An aspartate stands out in this site: it sits on a target strand, between an isoleucine and a glutamine, and offers a partner both its backbone and its negative charge. Our target is a Replication factor A C-terminal domain-containing protein from Paramecium.

Here is its sequence: MGNIIQNEQFKERLQELLQNKKFKRTLKIIYKENQKQLLSVQSCQIIDQLTLQQCLDLKKGIPFVLEHQCKILLDIKEKQRYCYLCTLCNKKVKRDRGNSFCPTCNEQTQYKLGYCLKVKIVDAISEDNQNTHKAIMFEETANNYLGIEANDFSNQSHDSQNEHFISINDQKSHIVHLLKLQYNLQNENFIINKILPLITE

We start from this 75-residue minibinder: MSEEVKELRGPMYRVILEIDGKKIPAIVDSSIEINDDDDPNTIIYPLYLINPKGEMKRARLIIKKSGKLYVEVLD

Structure prediction before any mutation:
Amino acid sequence: MGNIIQNEQFKERLQELLQNKKFKRTLKIIYKENQKQLLSVQSCQIIDQLTLQQCLDLKKGIPFVLEHQCKILLDIKEKQRYCYLCTLCNKKVKRDRGNSFCPTCNEQTQYKLGYCLKVKIVDAISEDNQNTHKAIMFEETANNYLGIEANDFSNQSHDSQNEHFISINDQKSHIVHLLKLQYNLQNENFIINKILPLITE
Amino acid sequence: MSEEVKELRGPMYRVILEIDGKKIPAIVDSSIEINDDDDPNTIIYPLYLINPKGEMKRARLIIKKSGKLYVEVLD
Repeated sequence: MGNIIQNEQFKERLQELLQNKKFKRTLKIIYKENQKQLLSVQSCQIIDQLTLQQCLDLKKGIPFVLEHQCKILLDIKEKQRYCYLCTLCNKKVKRDRGNSFCPTCNEQTQYKLGYCLKVKIVDAISEDNQNTHKAIMFEETANNYLGIEANDFSNQSHDSQNEHFISINDQKSHIVHLLKLQYNLQNENFIINKILPLITE
Repeated sequence: MSEEVKELRGPMYRVILEIDGKKIPAIVDSSIEINDDDDPNTIIYPLYLINPKGEMKRARLIIKKSGKLYVEVLD
């Protein structure tokens, strides 16, 4: 519903511009004659903010980053919550019989357990209740959101971890955050790089 | 005018630019600031100009310290 309203308003304004023959001719001349020159702008009026889905549609095929207002939902059905990280560079490593080789450092390194939490984010700008997207949180962001380090959390039973997820959702899932997001084209999910406070009513 | 420019931070916005007396729809990507090494008071954002067919042209929105706005077309 909200995406439909914003799209119809934008579509109507675009149709008005498209029917202006002088406008079409002016844009063609400006681009041809003034390539790589500065065009003076008399005014700039903000209409609205794009939803996450509209950003995905705009940036299709191109990786991107943005800040966006979202809620975060933890999923107790997600069973894989951790990964092994190089202690020197904090990148994923493979364990092989008590050793780890860090391809980023190109050497044998010690490893530690870190978060790799698959979550869902709900777009707070969209009025569409179905505007939910896949996301993932890593070590620092997940530590802060859960309030417990990965090594300590992993020592709890899976049931205890699930109870913690339920408690966090009860406490925080209604809160709108300002998220720094990065879209990963290969996995078709967002990475939550940072959770910033957003003052909401 | 300054409120419209100062509030372009972080997300992507639909805007209407007035260039040569014509209203041109565009999208401003305020999540990226491009620095001008020669003029540190200049703020630059990626911009996508929307033509009448709905196709997008890459550009830059350039904001001078004076508040003057310019567009540089890249495509």

The binder's first strand runs alongside the target from Q42 to L50, passing that aspartate, D48, while its sixth strand pairs with target L39 and V41. We compare each variant with the running best, initially the starting design. All the structures and binding effects we discuss come from computation, and none is an experimental observation.

## Step 1: N51L

We begin on the binder's fourth strand with N51L, where the asparagine has no consistent contact with the target. The variant scores about level with the start, which we keep. Leucine does reach target L27, but that hydrophobic contact apparently adds little.

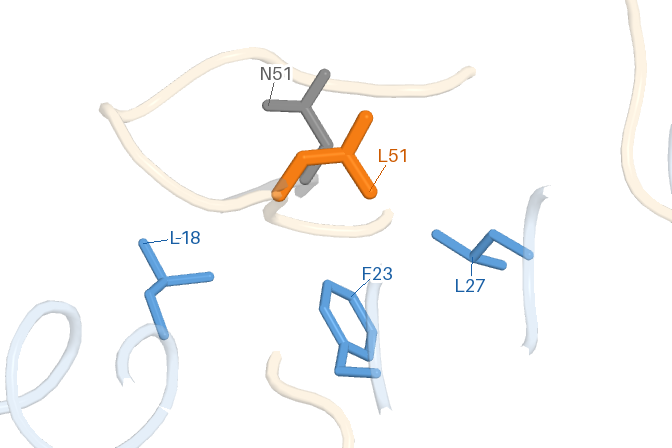
Binder change N51L, with the old side chain in gray, the new one in orange, and target L18, F23 and L27 in blue. Here and below, any dashes link polar atoms that lie close in one sampled model; the discussion ignores those that don't recur across predictions.

## Step 2: M56T

On the fifth strand, M56T replaces a methionine that rests against target L58. The modelled interface holds steady, and the start remains the running best. The shorter threonine only grazes L58, and the binder shifts its position, which may make up for the reduced packing.

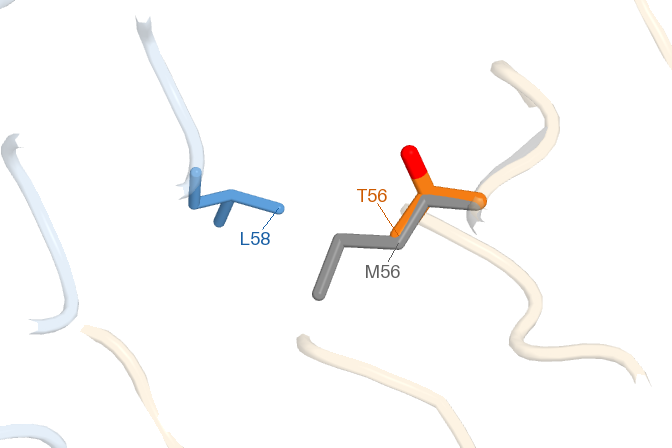
M56T beside target L58, with the old binder superimposed on the new pose.

## Step 3: E4L

Now look at the first helix, where E4L replaces a glutamate that only brushes target C44, Q45 and I46. The modelled interface improves, and we carry L4 forward. Leucine settles against C44 and I46, a nonpolar patch that probably suits it better than a charged group. Elsewhere, binder E7 gains contact with target I46, and binder R14 reaches target N7 and the backbone of I4.

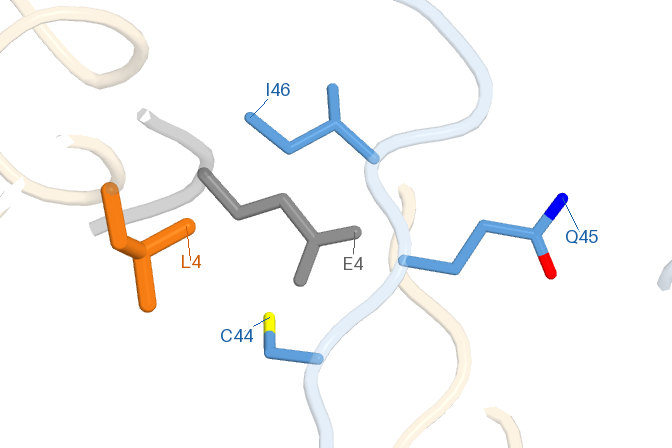
E4L with target C44, Q45 and I46.

## Step 4: N51L

We meet N51L again, now in a design whose asparagine lies against target Y31. It scores much like the running best, so asparagine stays. Leucine trades Y31 for target L27, while binder I50 and V73 lose backbone hydrogen bonds to the target. The gains and losses plausibly cancel.

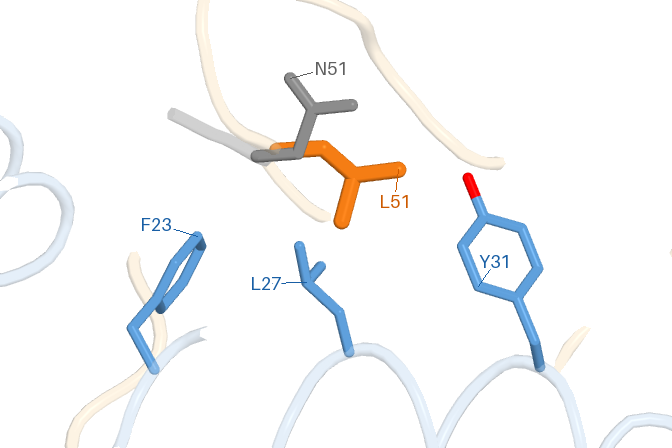
N51L among target F23, L27 and Y31.

## Step 5: P11Y

In the first strand, P11Y replaces a proline that sits against target Q49. The modelled interface is no better or worse, and we keep proline. Tyrosine retains Q49 and spreads over target E67, Q69 and L178, so simply covering more of this largely polar surface seems insufficient.

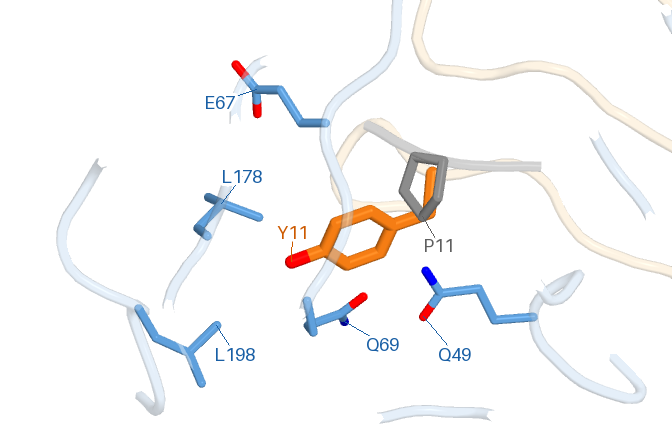
P11Y with target Q49, E67, Q69, L178 and L198.

## Step 6: R14M

R14M brings us to the aspartate. Binder R14 forms a salt bridge with target D48, hydrogen bonds to Q54 and the backbone of I4, and leans on N7, F10 and L50, while its own backbone pairs with I47 and D48.

The modelled interface deteriorates, so we retain arginine. Methionine preserves the strand pairing and the packing against F10 and L50, but loses the salt bridge and side-chain hydrogen bonds. That points to arginine's charged tip as the useful part, although binder K23, P25 and I27 also lose contacts.

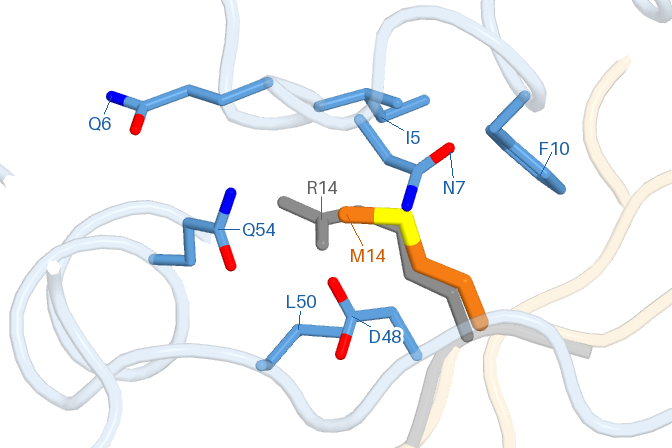
R14M amid target I5, Q6, N7, F10, D48, L50 and Q54.

## Step 7: E72N

Over on the sixth strand, E72N replaces a glutamate that forms a salt bridge with target K36. This variant scores on a par with the running best and is set aside. Asparagine leaves K36 and lies against target L38. The salt bridge may contribute little, or the new packing may compensate.

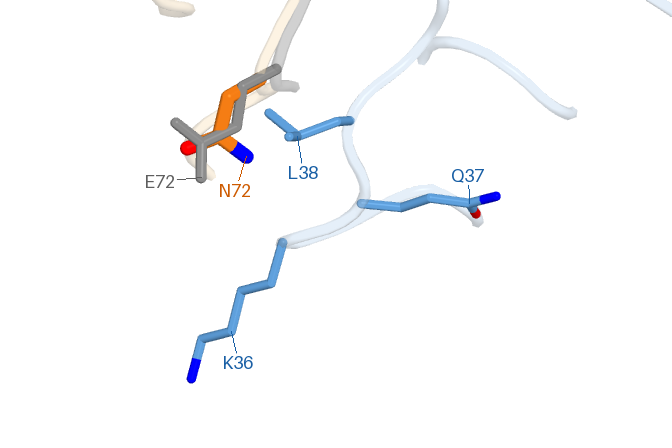
E72N alongside target K36, Q37 and L38.

## Step 8: K57W

K57W puts tryptophan on the fifth strand, in place of a lysine that touches target Y31. The result scores below the running best, and lysine stays. Tryptophan finds no stable partner, and binder I16 and P25 lose touch with target R13. Perhaps the rigid ring cannot fit where a flexible chain does, and disturbs the packing around it.

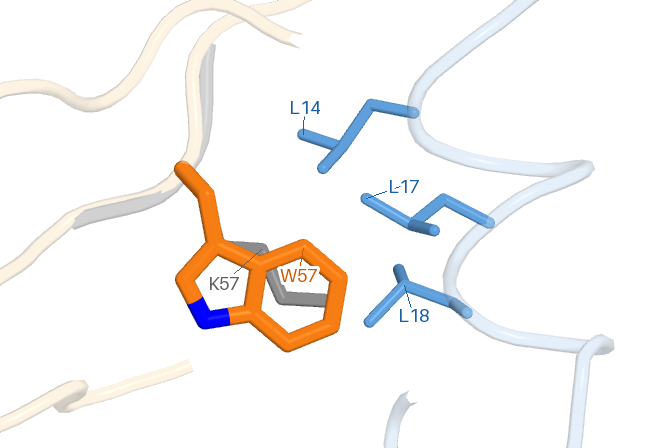
K57W with target L14, L17 and L18, the old binder overlaid on the new pose.

## Step 9: K22E

K22E reverses a charge on the binder's second strand, where lysine hydrogen bonds to target N20 and rests on F23. Here the modelled interface improves, and E22 joins L4 in the running best. Glutamate forms salt bridges with target R13 and K24 and touches L27, so the likely explanation is that an acid suits these basic neighbours. Binder I19 also reaches target T26, and the backbone of binder K23 hydrogen bonds to R13.

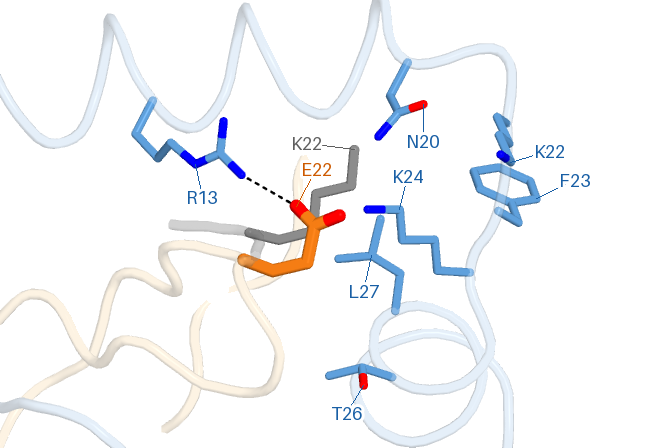
Binder change K22E with the target's R13, N20, K22, F23, K24, T26 and L27.

## Step 10: P11K

We return to the proline against target Q49, this time with P11K. The variant scores above the running best and takes its place. Lysine keeps Q49 and extends to target E67, while binder Y13 gains contact with D48. Remember that tyrosine also reaches E67 without benefit, albeit in an earlier design. Positive charge near that glutamate may be the difference, though no salt bridge appears.

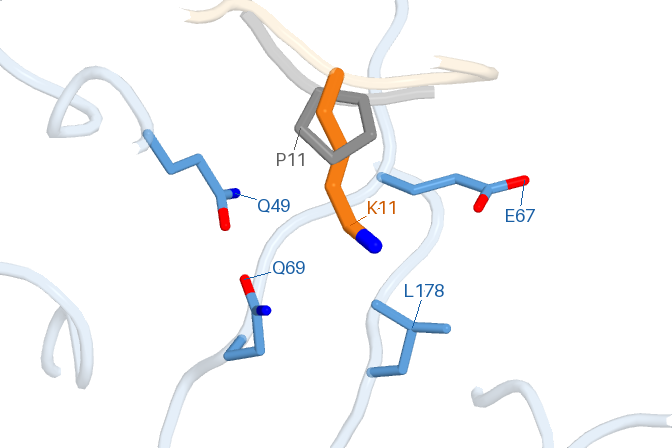
P11K with target Q49, E67, Q69 and L178.

## Step 11: G10Y

Next door, G10Y adds a ring to a glycine whose backbone hydrogen bonds to that of target E67. The modelled interface fares about the same, so glycine remains. Tyrosine keeps the bond and lies against E67, while binder S31 loses contact with target L66. The backbone pairing, which either residue supplies, may be what counts here.

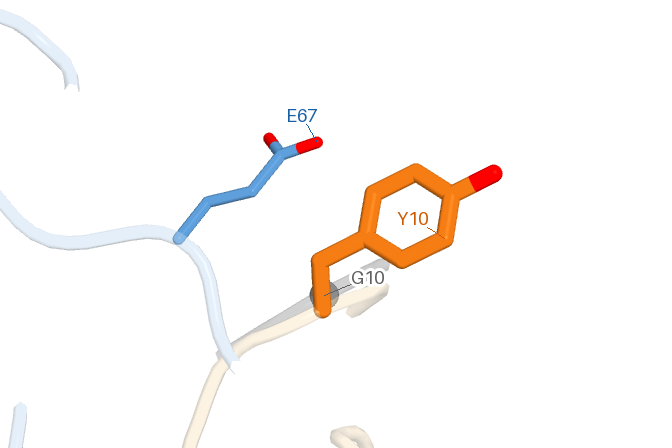
G10Y next to target E67.

## Step 12: L69I

On the sixth strand, L69I replaces a leucine that pairs with the backbone of target V41 and touches both V41 and S43. The two designs score alike, and we keep leucine. Isoleucine gives up S43 but preserves the pairing and packing with V41, which appear to be enough.

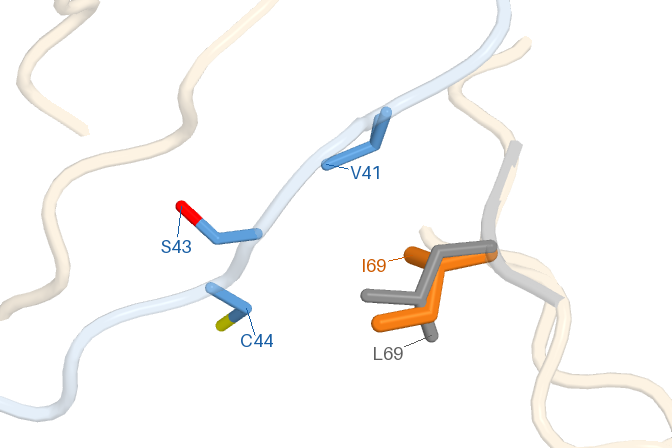
L69I with target V41, S43 and C44.

## Step 13: E7A

Back in the first helix, E7A trims a glutamate that lies against target I46. We see no appreciable difference in how it scores, and E7 stays. Alanine hardly reaches I46, suggesting that this contact is dispensable, perhaps because binder L4 and L8 already cover that isoleucine.

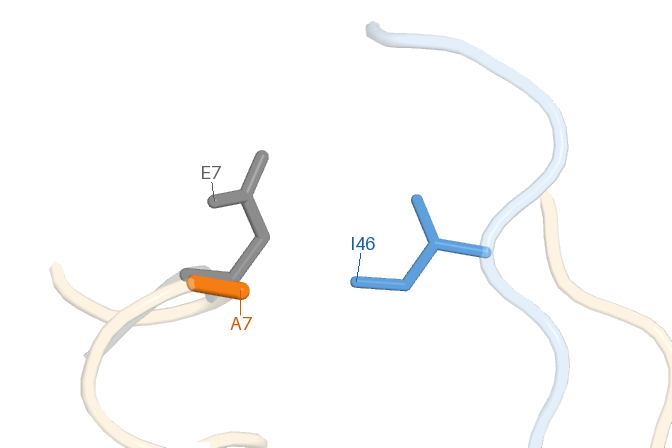
E7A beside target I46.

## Step 14: S31G

In a binder loop, S31G removes a serine that hydrogen bonds to the backbone of target V65 and touches L66. The modelled interface neither improves nor deteriorates, so serine is retained. Glycine only skims those residues, and binder K11 loses contact with target E67, which cautions us against crediting that contact alone for step 10. A hydrogen bond gained between binder Y48 and target K59 may offset the losses.

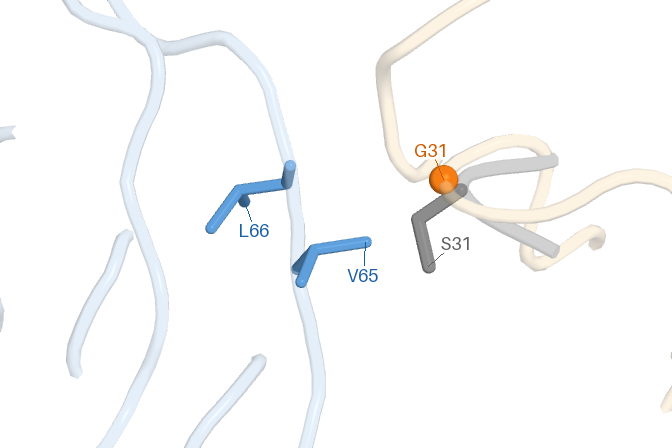
S31G near target V65 and L66.

## Step 15: L4F

L4F enlarges the helix residue that sits against target C44 and I46. It scores roughly even with the running best, and leucine stays. Phenylalanine covers the same residues, so this patch seems to accept either hydrophobic side chain without rewarding extra bulk.

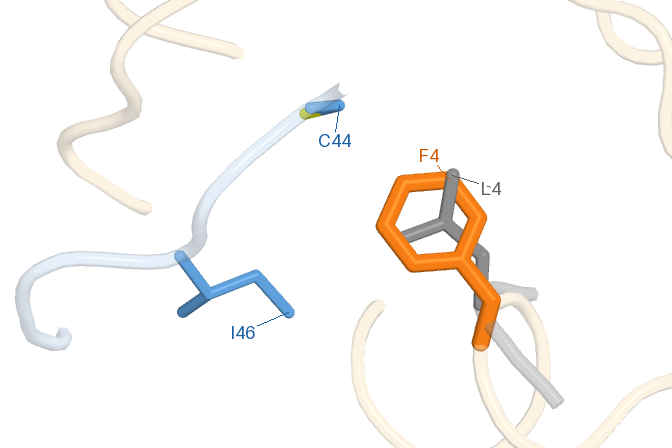
L4F with target C44 and I46.

## What this target wants

The best design overall carries E4L, P11K and K22E. It scores far above the start, and its interface is predicted with confidence.

Here is its sequence: MSELVKELRGKMYRVILEIDGEKIPAIVDSSIEINDDDDPNTIIYPLYLINPKGEMKRARLIIKKSGKLYVEVLD

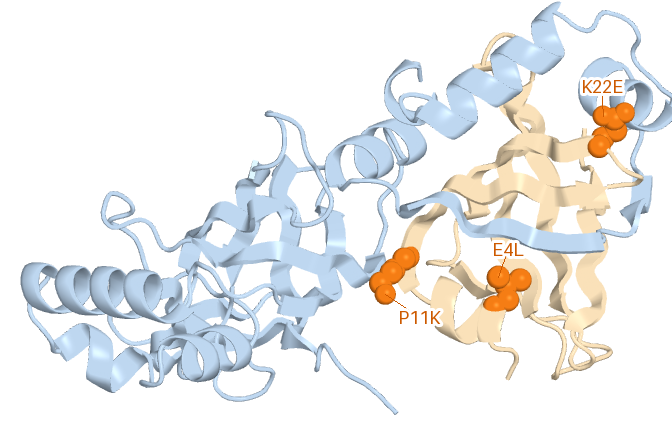
The whole final complex, with the target in pale blue, the binder in pale orange and the side chains that differ from the start as orange spheres.

The predictions favor a binder built on strand pairing, with its first strand along target Q42 to L50 and its sixth along Q37 to V41. Binder M12, V15, I16, L17, I19 and V71 supply hydrophobic packing there, although no step tests them.

On that framework, they favor a hydrophobic residue at binder position 4, leucine or phenylalanine, against target C44 and I46. They also favor complementary charges: arginine at 14 for target D48, glutamate at 22 near target R13, and lysine at 11 near target Q49 and E67.

They argue against trading the charged tip of binder R14 for a nonpolar chain, and against tryptophan at 57. Binder positions 7, 10, 31, 51, 56, 69 and 72 tolerate the changes we have seen without gaining from them. For predicted binding to this target, matching the local chemistry appears to matter more than simply touching more surface.